Q: How does a binder grip a site where greasy side chains lie among acidic ones, so that covering the former means accommodating the latter? That is the problem Carrier domain-containing protein poses to this 94-residue minibinder.

Target: MTFTRDEIKAATFDYAHAITDRSYTLDDMDEGLRLEDDLGLDSLDIIELMLCLEEDFAVPEPVQFPEDFNTLGDVITFACQSLKS

Starting binder: GYATLPIEEARRLYERGLRRSVELKLDYHEAARLAAENPGRRPELEARMEELVQQMIAVLRMIRKLLARINMPFEEHRKRAAKMARIVEAERRQ

Predicted structure:
């Protein structure tokens, strides 16, 4: 598996837009953006986001449900770490 | 798997899964609200929330496969989910 962090980040933003139906522009793709406050994702939206990444990149299901993902970077880092195996 | 289902069966399963996912989300948020308001019930309500999360994961996986089978764009699915949420919310107020 050789997906880059940038590919995962771009897909994550695309899914976040689709899930929230937000009109916000996220062109800077700043990993510091907060999932709830900046992107409008609640806990179940984050689950849906993770499942979209599983389908596109074969990111494995989390061993423990990650209730404390706070930023876009947290999601991207989890996905990248999961794919290194 | 879903790739071999007749399209009409896949559409029916999608509609059932769509409604189920909306119901699970509303049930999850209601349990969270009740847990915040009723500390004595928190352990039971948090166990309920964990069960709902596992059911939601399963349903969302099914929906993703069905969207591929019926060639529905994810954006259209999200519009349908928002509409279904309003329908289910209205039903629950009655």
């Amino acid at each position: 598996m050789t997906f880059t962090r940038d590919e995962i980040k771009a897909a994550t933003f695309d899914y976040a837009h689709a899930i929230t139906d937000r009109s916000y522009t996220l062109d800077d793709m700043d990993e510091g953006l907060r999932l709830e406050d900046d992107l409008g994702l609640d806990s179940l939206d984050i689950i849906e986001l993770m499942l979209c990444l599983e389908e596109d990149f074969a990111v494995p299901e989390p061993v423990q449900f990650p209730e404390d993902f706070n930023t876009l970077g947290d999601v991207i880092t989890f996905a990248c770490q999961s794919l290194k195996s | 798997g879903y790739a071999t289902l007749p399209i009409e069966e896949a559409r029916r399963l999608y509609e059932r899964g769509l409604r189920r996912s909306v119901e699970l989300k509303l049930d999850y948020h209601e349990a969270a609200r009740l847990a915040a308001e009723n500390p004595g019930r928190r352990p039971e309500l948090e166990a309920r929330m964990e069960e709902l999360v596992q059911q939601m994961i399963a349903v969302l996986r099914m929906i993703r496969k069905l969207l591929a089978r019926i060639n529905m764009p994810f954006e259209e699915h999200r519009k349908r989910a928002a509409k279904m949420a309003r329908i289910v919310e209205a039903e629950r107020r009655q």

A: Every structure and binding outcome here is computed rather than measured. Each mutant is compared with the parent, the best design so far, and its swaps carry forward only if it does better. Swapped residues are always the binder's, and the partners they touch are the target's.

Q: Lys25 pairs with Asp42 and Asp45 and touches Leu44, while Phe74 nestles among Tyr15, Ala18, Ile19, Glu48 and Cys52. Is isoleucine in place of Lys25, with asparagine in place of Phe74, an improvement?

A: No, a large predicted regression. No convincing bound arrangement emerges. Losing the salt bridges, the aromatic packing or both could be responsible.

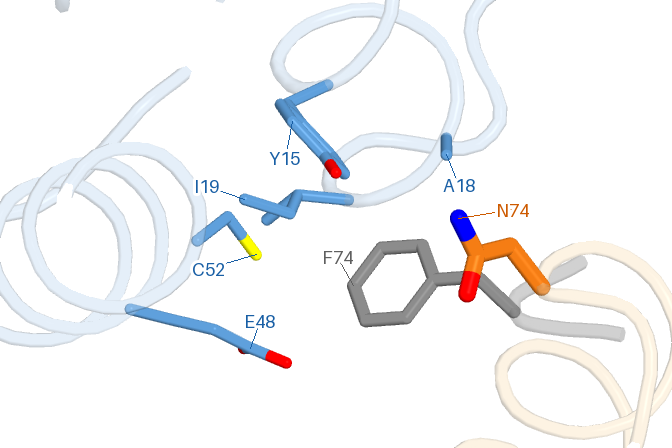
Asparagine in place of Phe74, overlaid on the parent's pose near target Tyr15, Ile19 and Cys52, with the old side chain gray, the new orange and the target's residues blue. Throughout, dashed lines are the polar contacts of just the one model drawn; the text follows the consensus of the predictions, so the two can differ.

Q: Leu60, on helix 2, rests against Glu48 and Leu51. What happens with arginine in its place?

A: Predicted binding goes down, and the binder's placement becomes uncertain. This spot probably needs nonpolar packing despite the nearby acid.

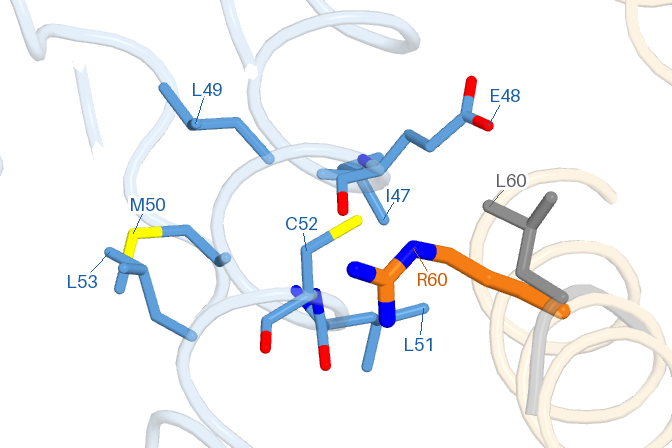
Arginine in place of Leu60, overlaid on the parent's pose near target Glu48 and Leu51.

Q: Ala82, on helix 3, has no steady partner. Does arginine in its place damage the interface?

A: No, it is predicted to help, and this mutant becomes the parent. Arg82 forms a salt bridge with Asp21 and a hydrogen bond to the Ala18 backbone, apparently reaching partners that alanine cannot.

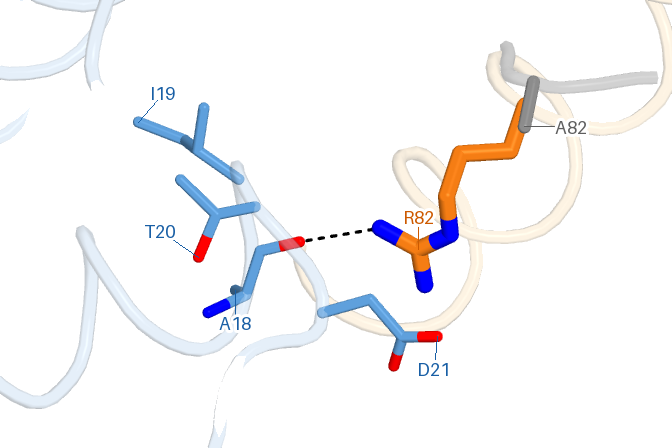
Arginine in place of Ala82, near target Ala18 and Asp21.

Q: Glu9 lacks steady contacts, and Phe74 sits in the patch around Tyr15. Is glutamine in place of Glu9, with tyrosine in place of Phe74, beneficial?

A: No, it is predicted to be inconsequential. Gln9 stays unengaged, while Tyr74 keeps the ring's contacts and hydrogen-bonds to Glu48. That bond may only repay the cost of taking the hydroxyl out of water.

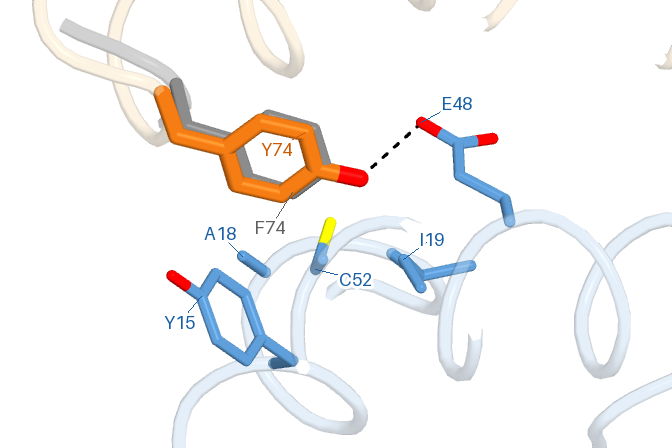
Tyrosine in place of Phe74, near target Tyr15 and Glu48.

Q: Arg64, on helix 2, lies against Cys52 and Glu55. Is leucine in its place, again with tyrosine in place of Phe74, worse than the parent?

A: No, it is predicted to be better, and both swaps carry forward. Leu64 covers Leu51 and Cys52, and Tyr74 bonds to Glu48. Since tyrosine makes little difference in the previous mutant, leucine's fit to this greasy surface is the likelier cause.

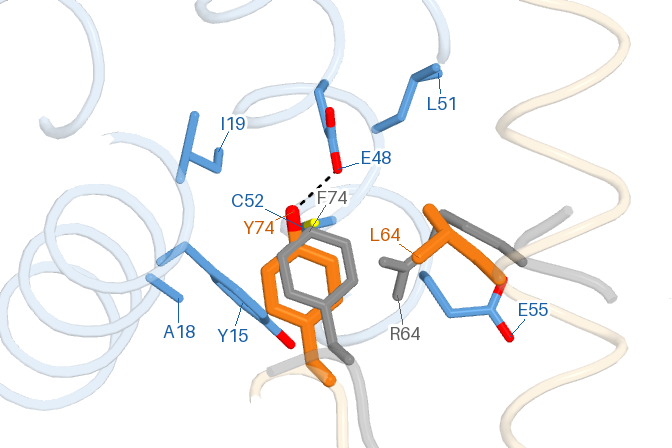
Leucine in place of Arg64 and tyrosine in place of Phe74, near target Glu48, Leu51 and Cys52.

Q: Arg61 touches Leu51 and pairs with the target's Glu54 and Glu61; Arg82 holds Asp21 and Ala18. Does phenylalanine in place of Arg61, with leucine in place of Arg82, make the binder stickier?

A: No, predicted binding is about unchanged. Phe61 grazes Leu51 and Leu82 lets go. New packing elsewhere, binder Val53 on Leu44 and binder Lys65 on Glu55, may offset the lost salt bridges.

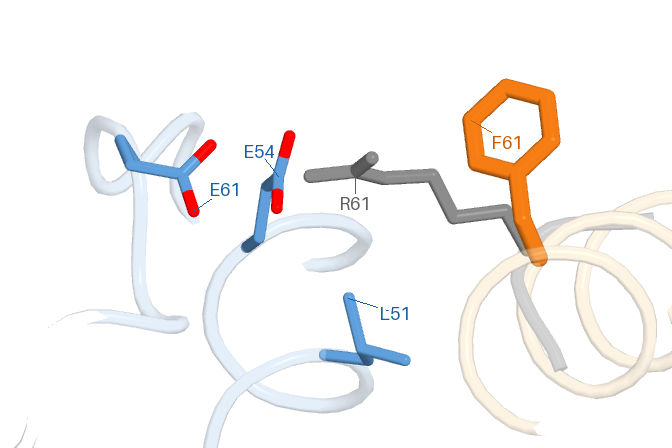
Phenylalanine in place of Arg61, near target Leu51, Glu54 and Glu61.

Q: Arg78, on helix 3, lies over Ala18 and Ile19 and pairs with Glu48. Is aspartate in its place an improvement, together with lysine in place of the acid-pairing Arg61?

A: No, a predicted regression. Lys61 keeps Glu61 but loses Glu54, Asp78 trades its old partners for the target's Arg22, and binder His29 stops packing against Asp42. An acid near Glu48 may be unfavorable, though either swap could contribute.

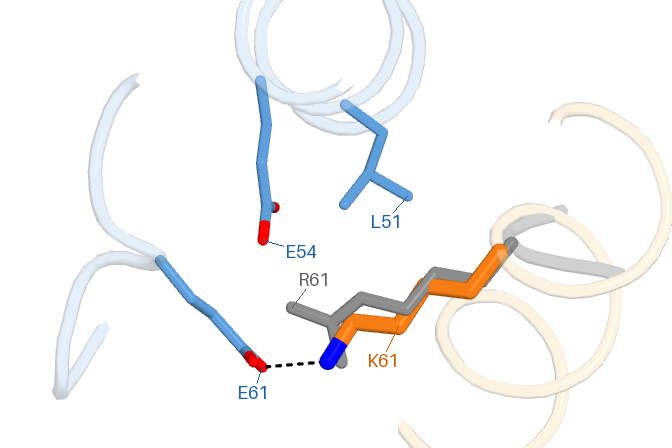
Lysine in place of Arg61, near target Leu51, Glu54 and Glu61.

Q: Val53 brushes Leu44 and Ile47, while Tyr74 fills its patch and bonds to Glu48. What happens with asparagine in place of Val53 and glutamine in place of Tyr74?

A: Predicted binding falls sharply, leaving no reliable placement. Both swaps put polar amides against largely nonpolar surface, which is the probable trouble.

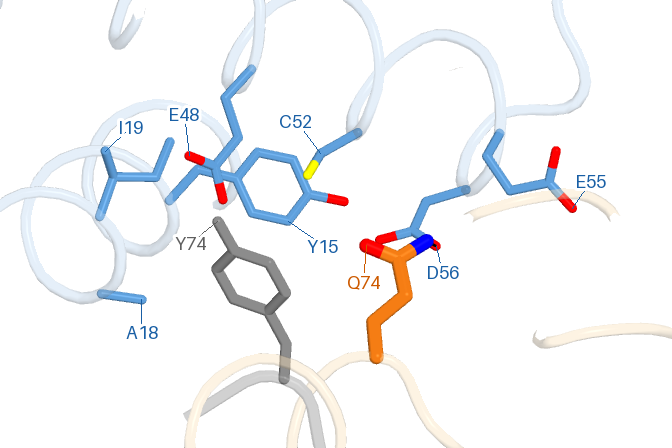
Glutamine in place of Tyr74, near target Tyr15, Ile19 and Glu48.

Q: Ile57, on helix 2, presses on Ile47 and Leu51. Does proline in its place damage the interface?

A: No, binding is expected to hold. Pro57 only skims Ile47, Leu51 and Glu61, and packing shifts elsewhere. Proline usually strains a helix, and the contacts don't explain this tolerance.

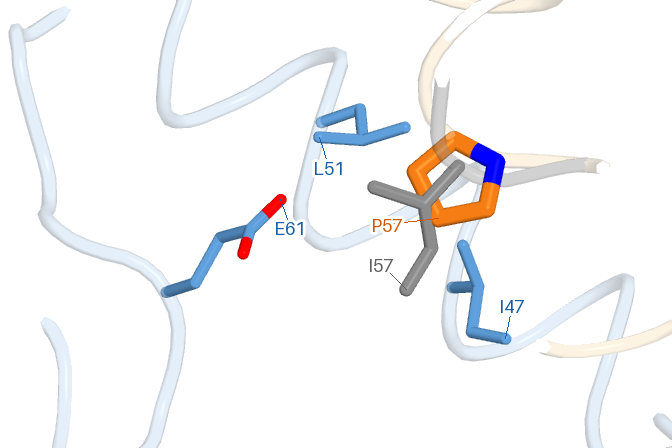
Proline in place of Ile57, near target Ile47, Leu51 and Glu61.

Q: Is lysine in place of that same Ile57 beneficial, with threonine in place of Arg78, the partner of Glu48?

A: No, the predicted effect is negligible. Lys57 keeps the packing and pairs with Glu61, while Thr78 loses Glu48 and Ile19 but bonds to the Ala18 backbone. Gains and losses may cancel.

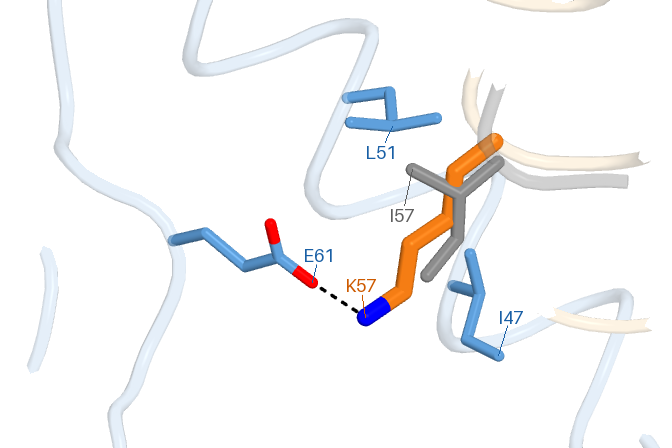
Lysine in place of Ile57, near target Ile47, Leu51 and Glu61.

Q: On helix 1, Arg16 has no steady partner and Tyr28 leans on Leu44. Is glutamate in place of Arg16, with phenylalanine in place of Tyr28, worse than the parent?

A: No, they are predicted to be comparable. Glu16 stays unengaged and Phe28 still meets Leu44, so the hydroxyl seems dispensable.

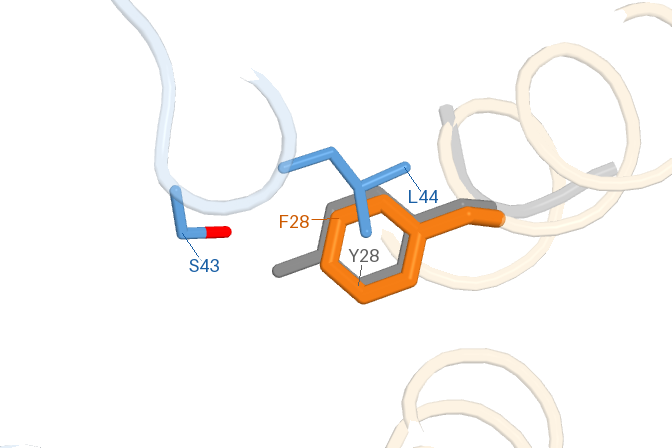
Phenylalanine in place of Tyr28, near target Ser43 and Leu44.

Q: Val53 just reaches Leu44 and Ile47, and Glu75 grazes Ala18. Does leucine in place of Val53, with proline in place of Glu75, make the binder stickier?

A: No, modelled binding is much the same. Leu53 settles on Ile47 and Pro75 on Ala18, but binder Lys25 and His29 release Asp45 and Asp42, perhaps erasing any gain.

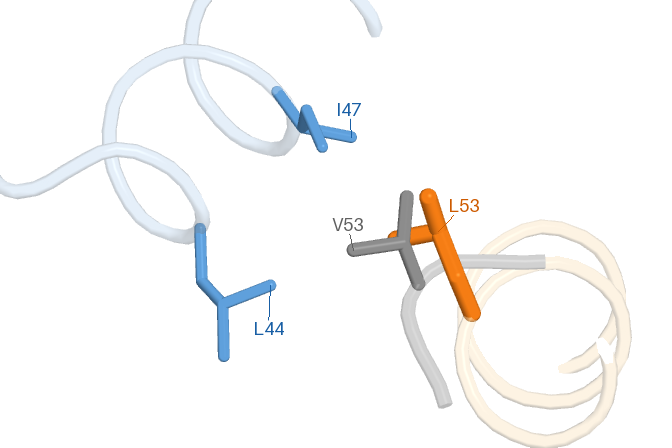
Leucine in place of Val53, near target Leu44 and Ile47.

Q: Tyr74 and Arg78 both engage Ala18, Ile19 and Glu48. Is serine in place of Tyr74, with tyrosine in place of Arg78, an improvement?

A: No, a large predicted regression. Ser74 has no lasting contact, although Tyr78 touches all those partners and hydrogen-bonds to Glu48. A ring at 78 apparently cannot replace the bulk lost at 74.

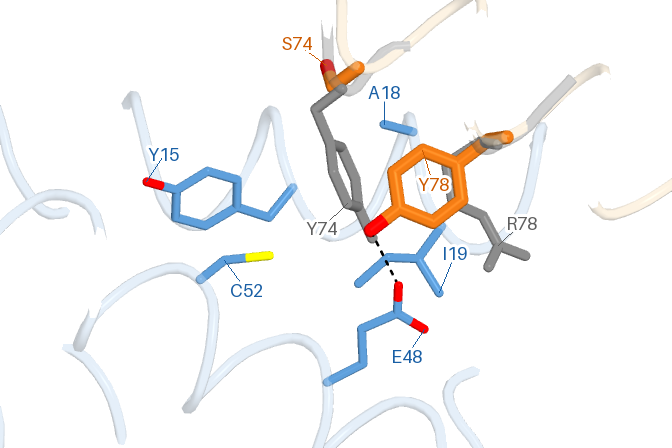
Serine in place of Tyr74 and tyrosine in place of Arg78, near target Tyr15, Ile19 and Glu48.

Q: What happens with isoleucine in place of Tyr74 in that patch, plus phenylalanine in place of Tyr28 beside Leu44?

A: Predicted binding stays put. Phe28 keeps Leu44, Ile74 retains only Tyr15, and binder Arg78 gains a salt bridge to Asp45 amid other shifts. A sizeable nonpolar side chain may be enough at 74.

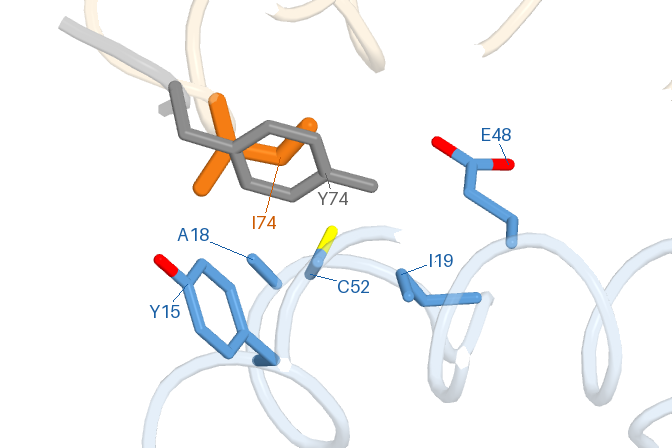
Isoleucine in place of Tyr74, near target Tyr15, Ile19 and Cys52.

Q: Ala68, on helix 2, has no steady partner, and Arg82 holds Asp21 and Ala18. Does lysine in place of Ala68, with asparagine in place of Arg82, damage the interface?

A: No, predicted binding benefits, and this mutant becomes the parent. Lys68 pairs with Glu55 and bonds to its backbone, binder Leu64 now touches Glu55 too, and Asn82 disengages. The hold on Glu55 plausibly outweighs that loss, though neither swap appears alone.

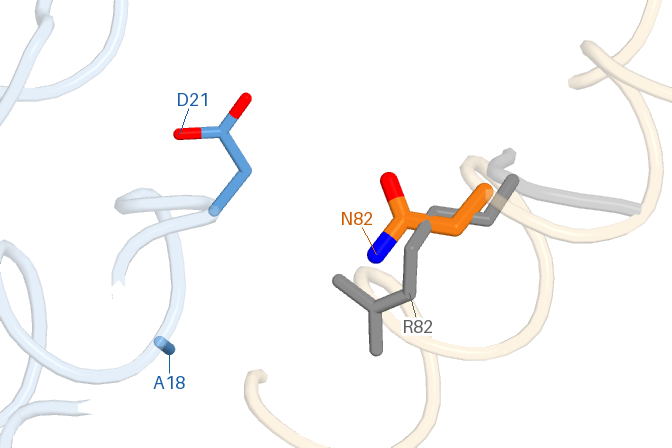
Asparagine in place of Arg82, near target Ala18 and Asp21.

Q: His29 hydrogen-bonds to Asp42, and Lys65 pairs with Glu55. Is leucine in place of His29, with asparagine in place of Lys65, beneficial?

A: No, it makes little predicted difference. Leu29 hardly reaches Asp42, but binder Lys25 picks up that acid and Asn65 hydrogen-bonds to Glu55, which may compensate.

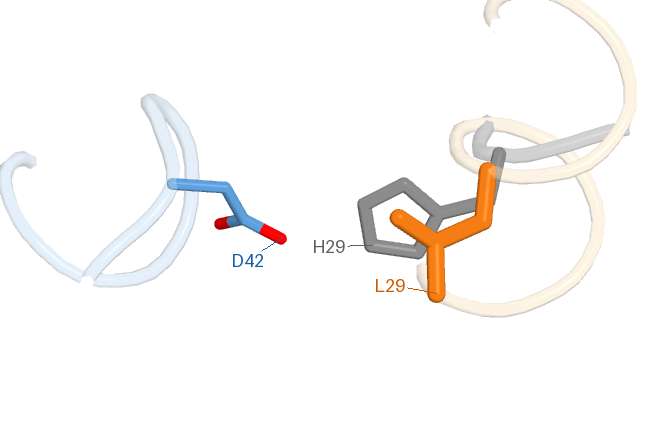
Leucine in place of His29, near target Asp42.

Q: Arg61 bridges Glu54 and Glu61, while Leu64 covers Leu51, Cys52 and Glu55. Is lysine in place of Arg61, with phenylalanine in place of Leu64, worse than the parent?

A: Yes, it is predicted to be worse. Lys61 again misses Glu54, and Phe64 keeps leucine's partners. The ring may fit less comfortably, or the lost bridge may matter, although the earlier Phe61 mutant manages without it.

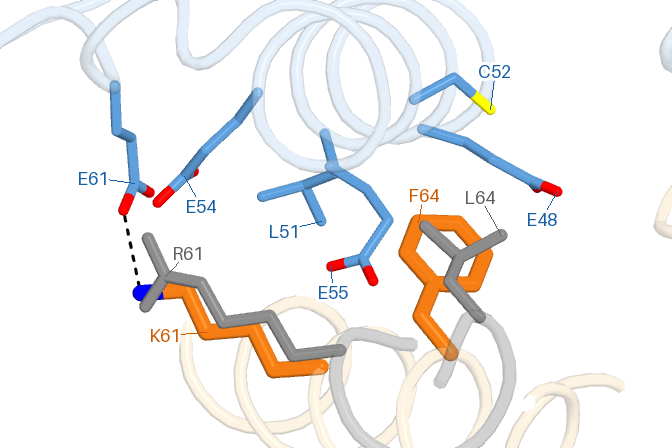
Lysine in place of Arg61 and phenylalanine in place of Leu64, near target Leu51, Cys52 and Glu54.

Q: Ala58 makes no lasting contact. Does glycine in its place make the binder stickier?

A: No, predicted binding is essentially unchanged, presumably because Gly58 also stays clear of the target.

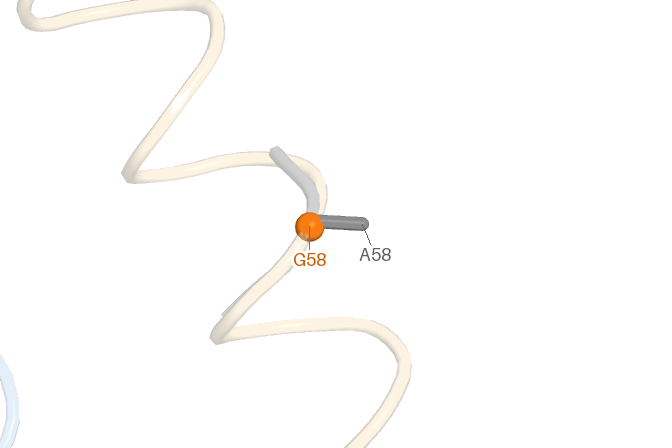
Glycine in place of Ala58, with no target residue close enough to draw.

Q: Ile7, on helix 1, also lacks a partner. Is valine in its place an improvement?

A: No, predicted binding is neither better nor worse. Val7 is likewise unengaged, so the trim probably goes unnoticed.

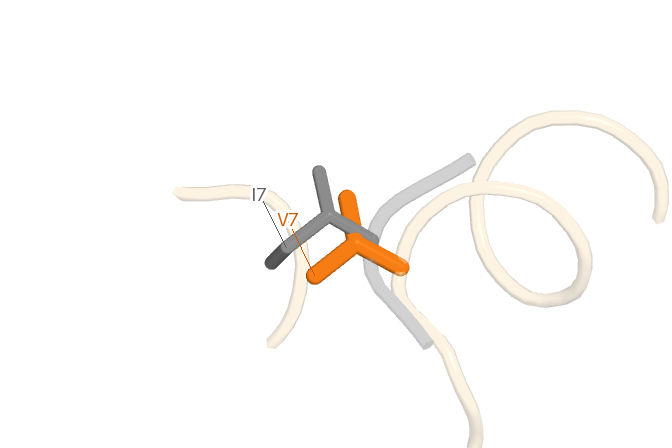
Valine in place of Ile7, with no target residue nearby.

Q: Which design ranks best overall?

A: The one carrying Leu64, Lys68, Tyr74 and Asn82, which is predicted to bind far better than the start: GYATLPIEEARRLYERGLRRSVELKLDYHEAARLAAENPGRRPELEARMEELVQQMIAVLRMILKLLKRINMPYEEHRKRANKMARIVEAERRQ

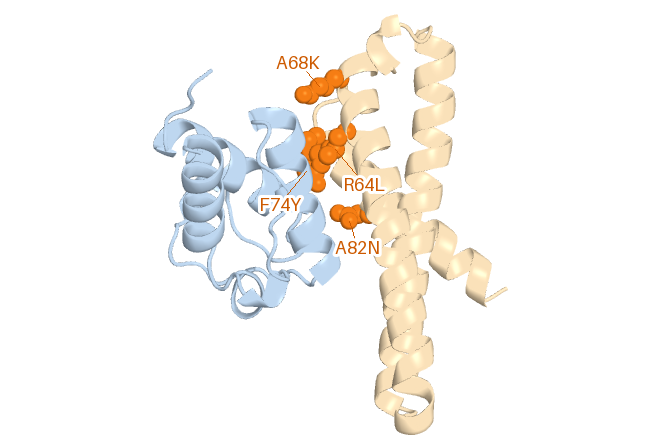
The whole final complex, with the target pale blue, the binder pale orange and side chains that differ from the start as orange spheres.

Q: What does this target want from a binder?

A: The predictions favor a nonpolar center bordered by positive charge. Binder leucines at 60 and 64 cover the target's Leu51 and Cys52, and position 74 needs a substantial hydrophobic group against Tyr15: tyrosine, phenylalanine or apparently isoleucine. Binder Tyr28 and Met56 cover Leu44.

Around that center, binder Lys25 meets Asp45, His29 meets Asp42, Arg61 meets Glu54 and Glu61, Lys65 and Lys68 meet Glu55, and Arg78 meets Glu48. Several of these links seem exchangeable, while long basic side chains replacing alanine at 68 or 82 accompany gains.

The predictions disfavor arginine at 60, so positive charge does not suit every spot. With less certainty, because they come paired with other swaps, they also argue against asparagine, glutamine or serine at 74, aspartate at 78, lysine at 61 and phenylalanine at 64.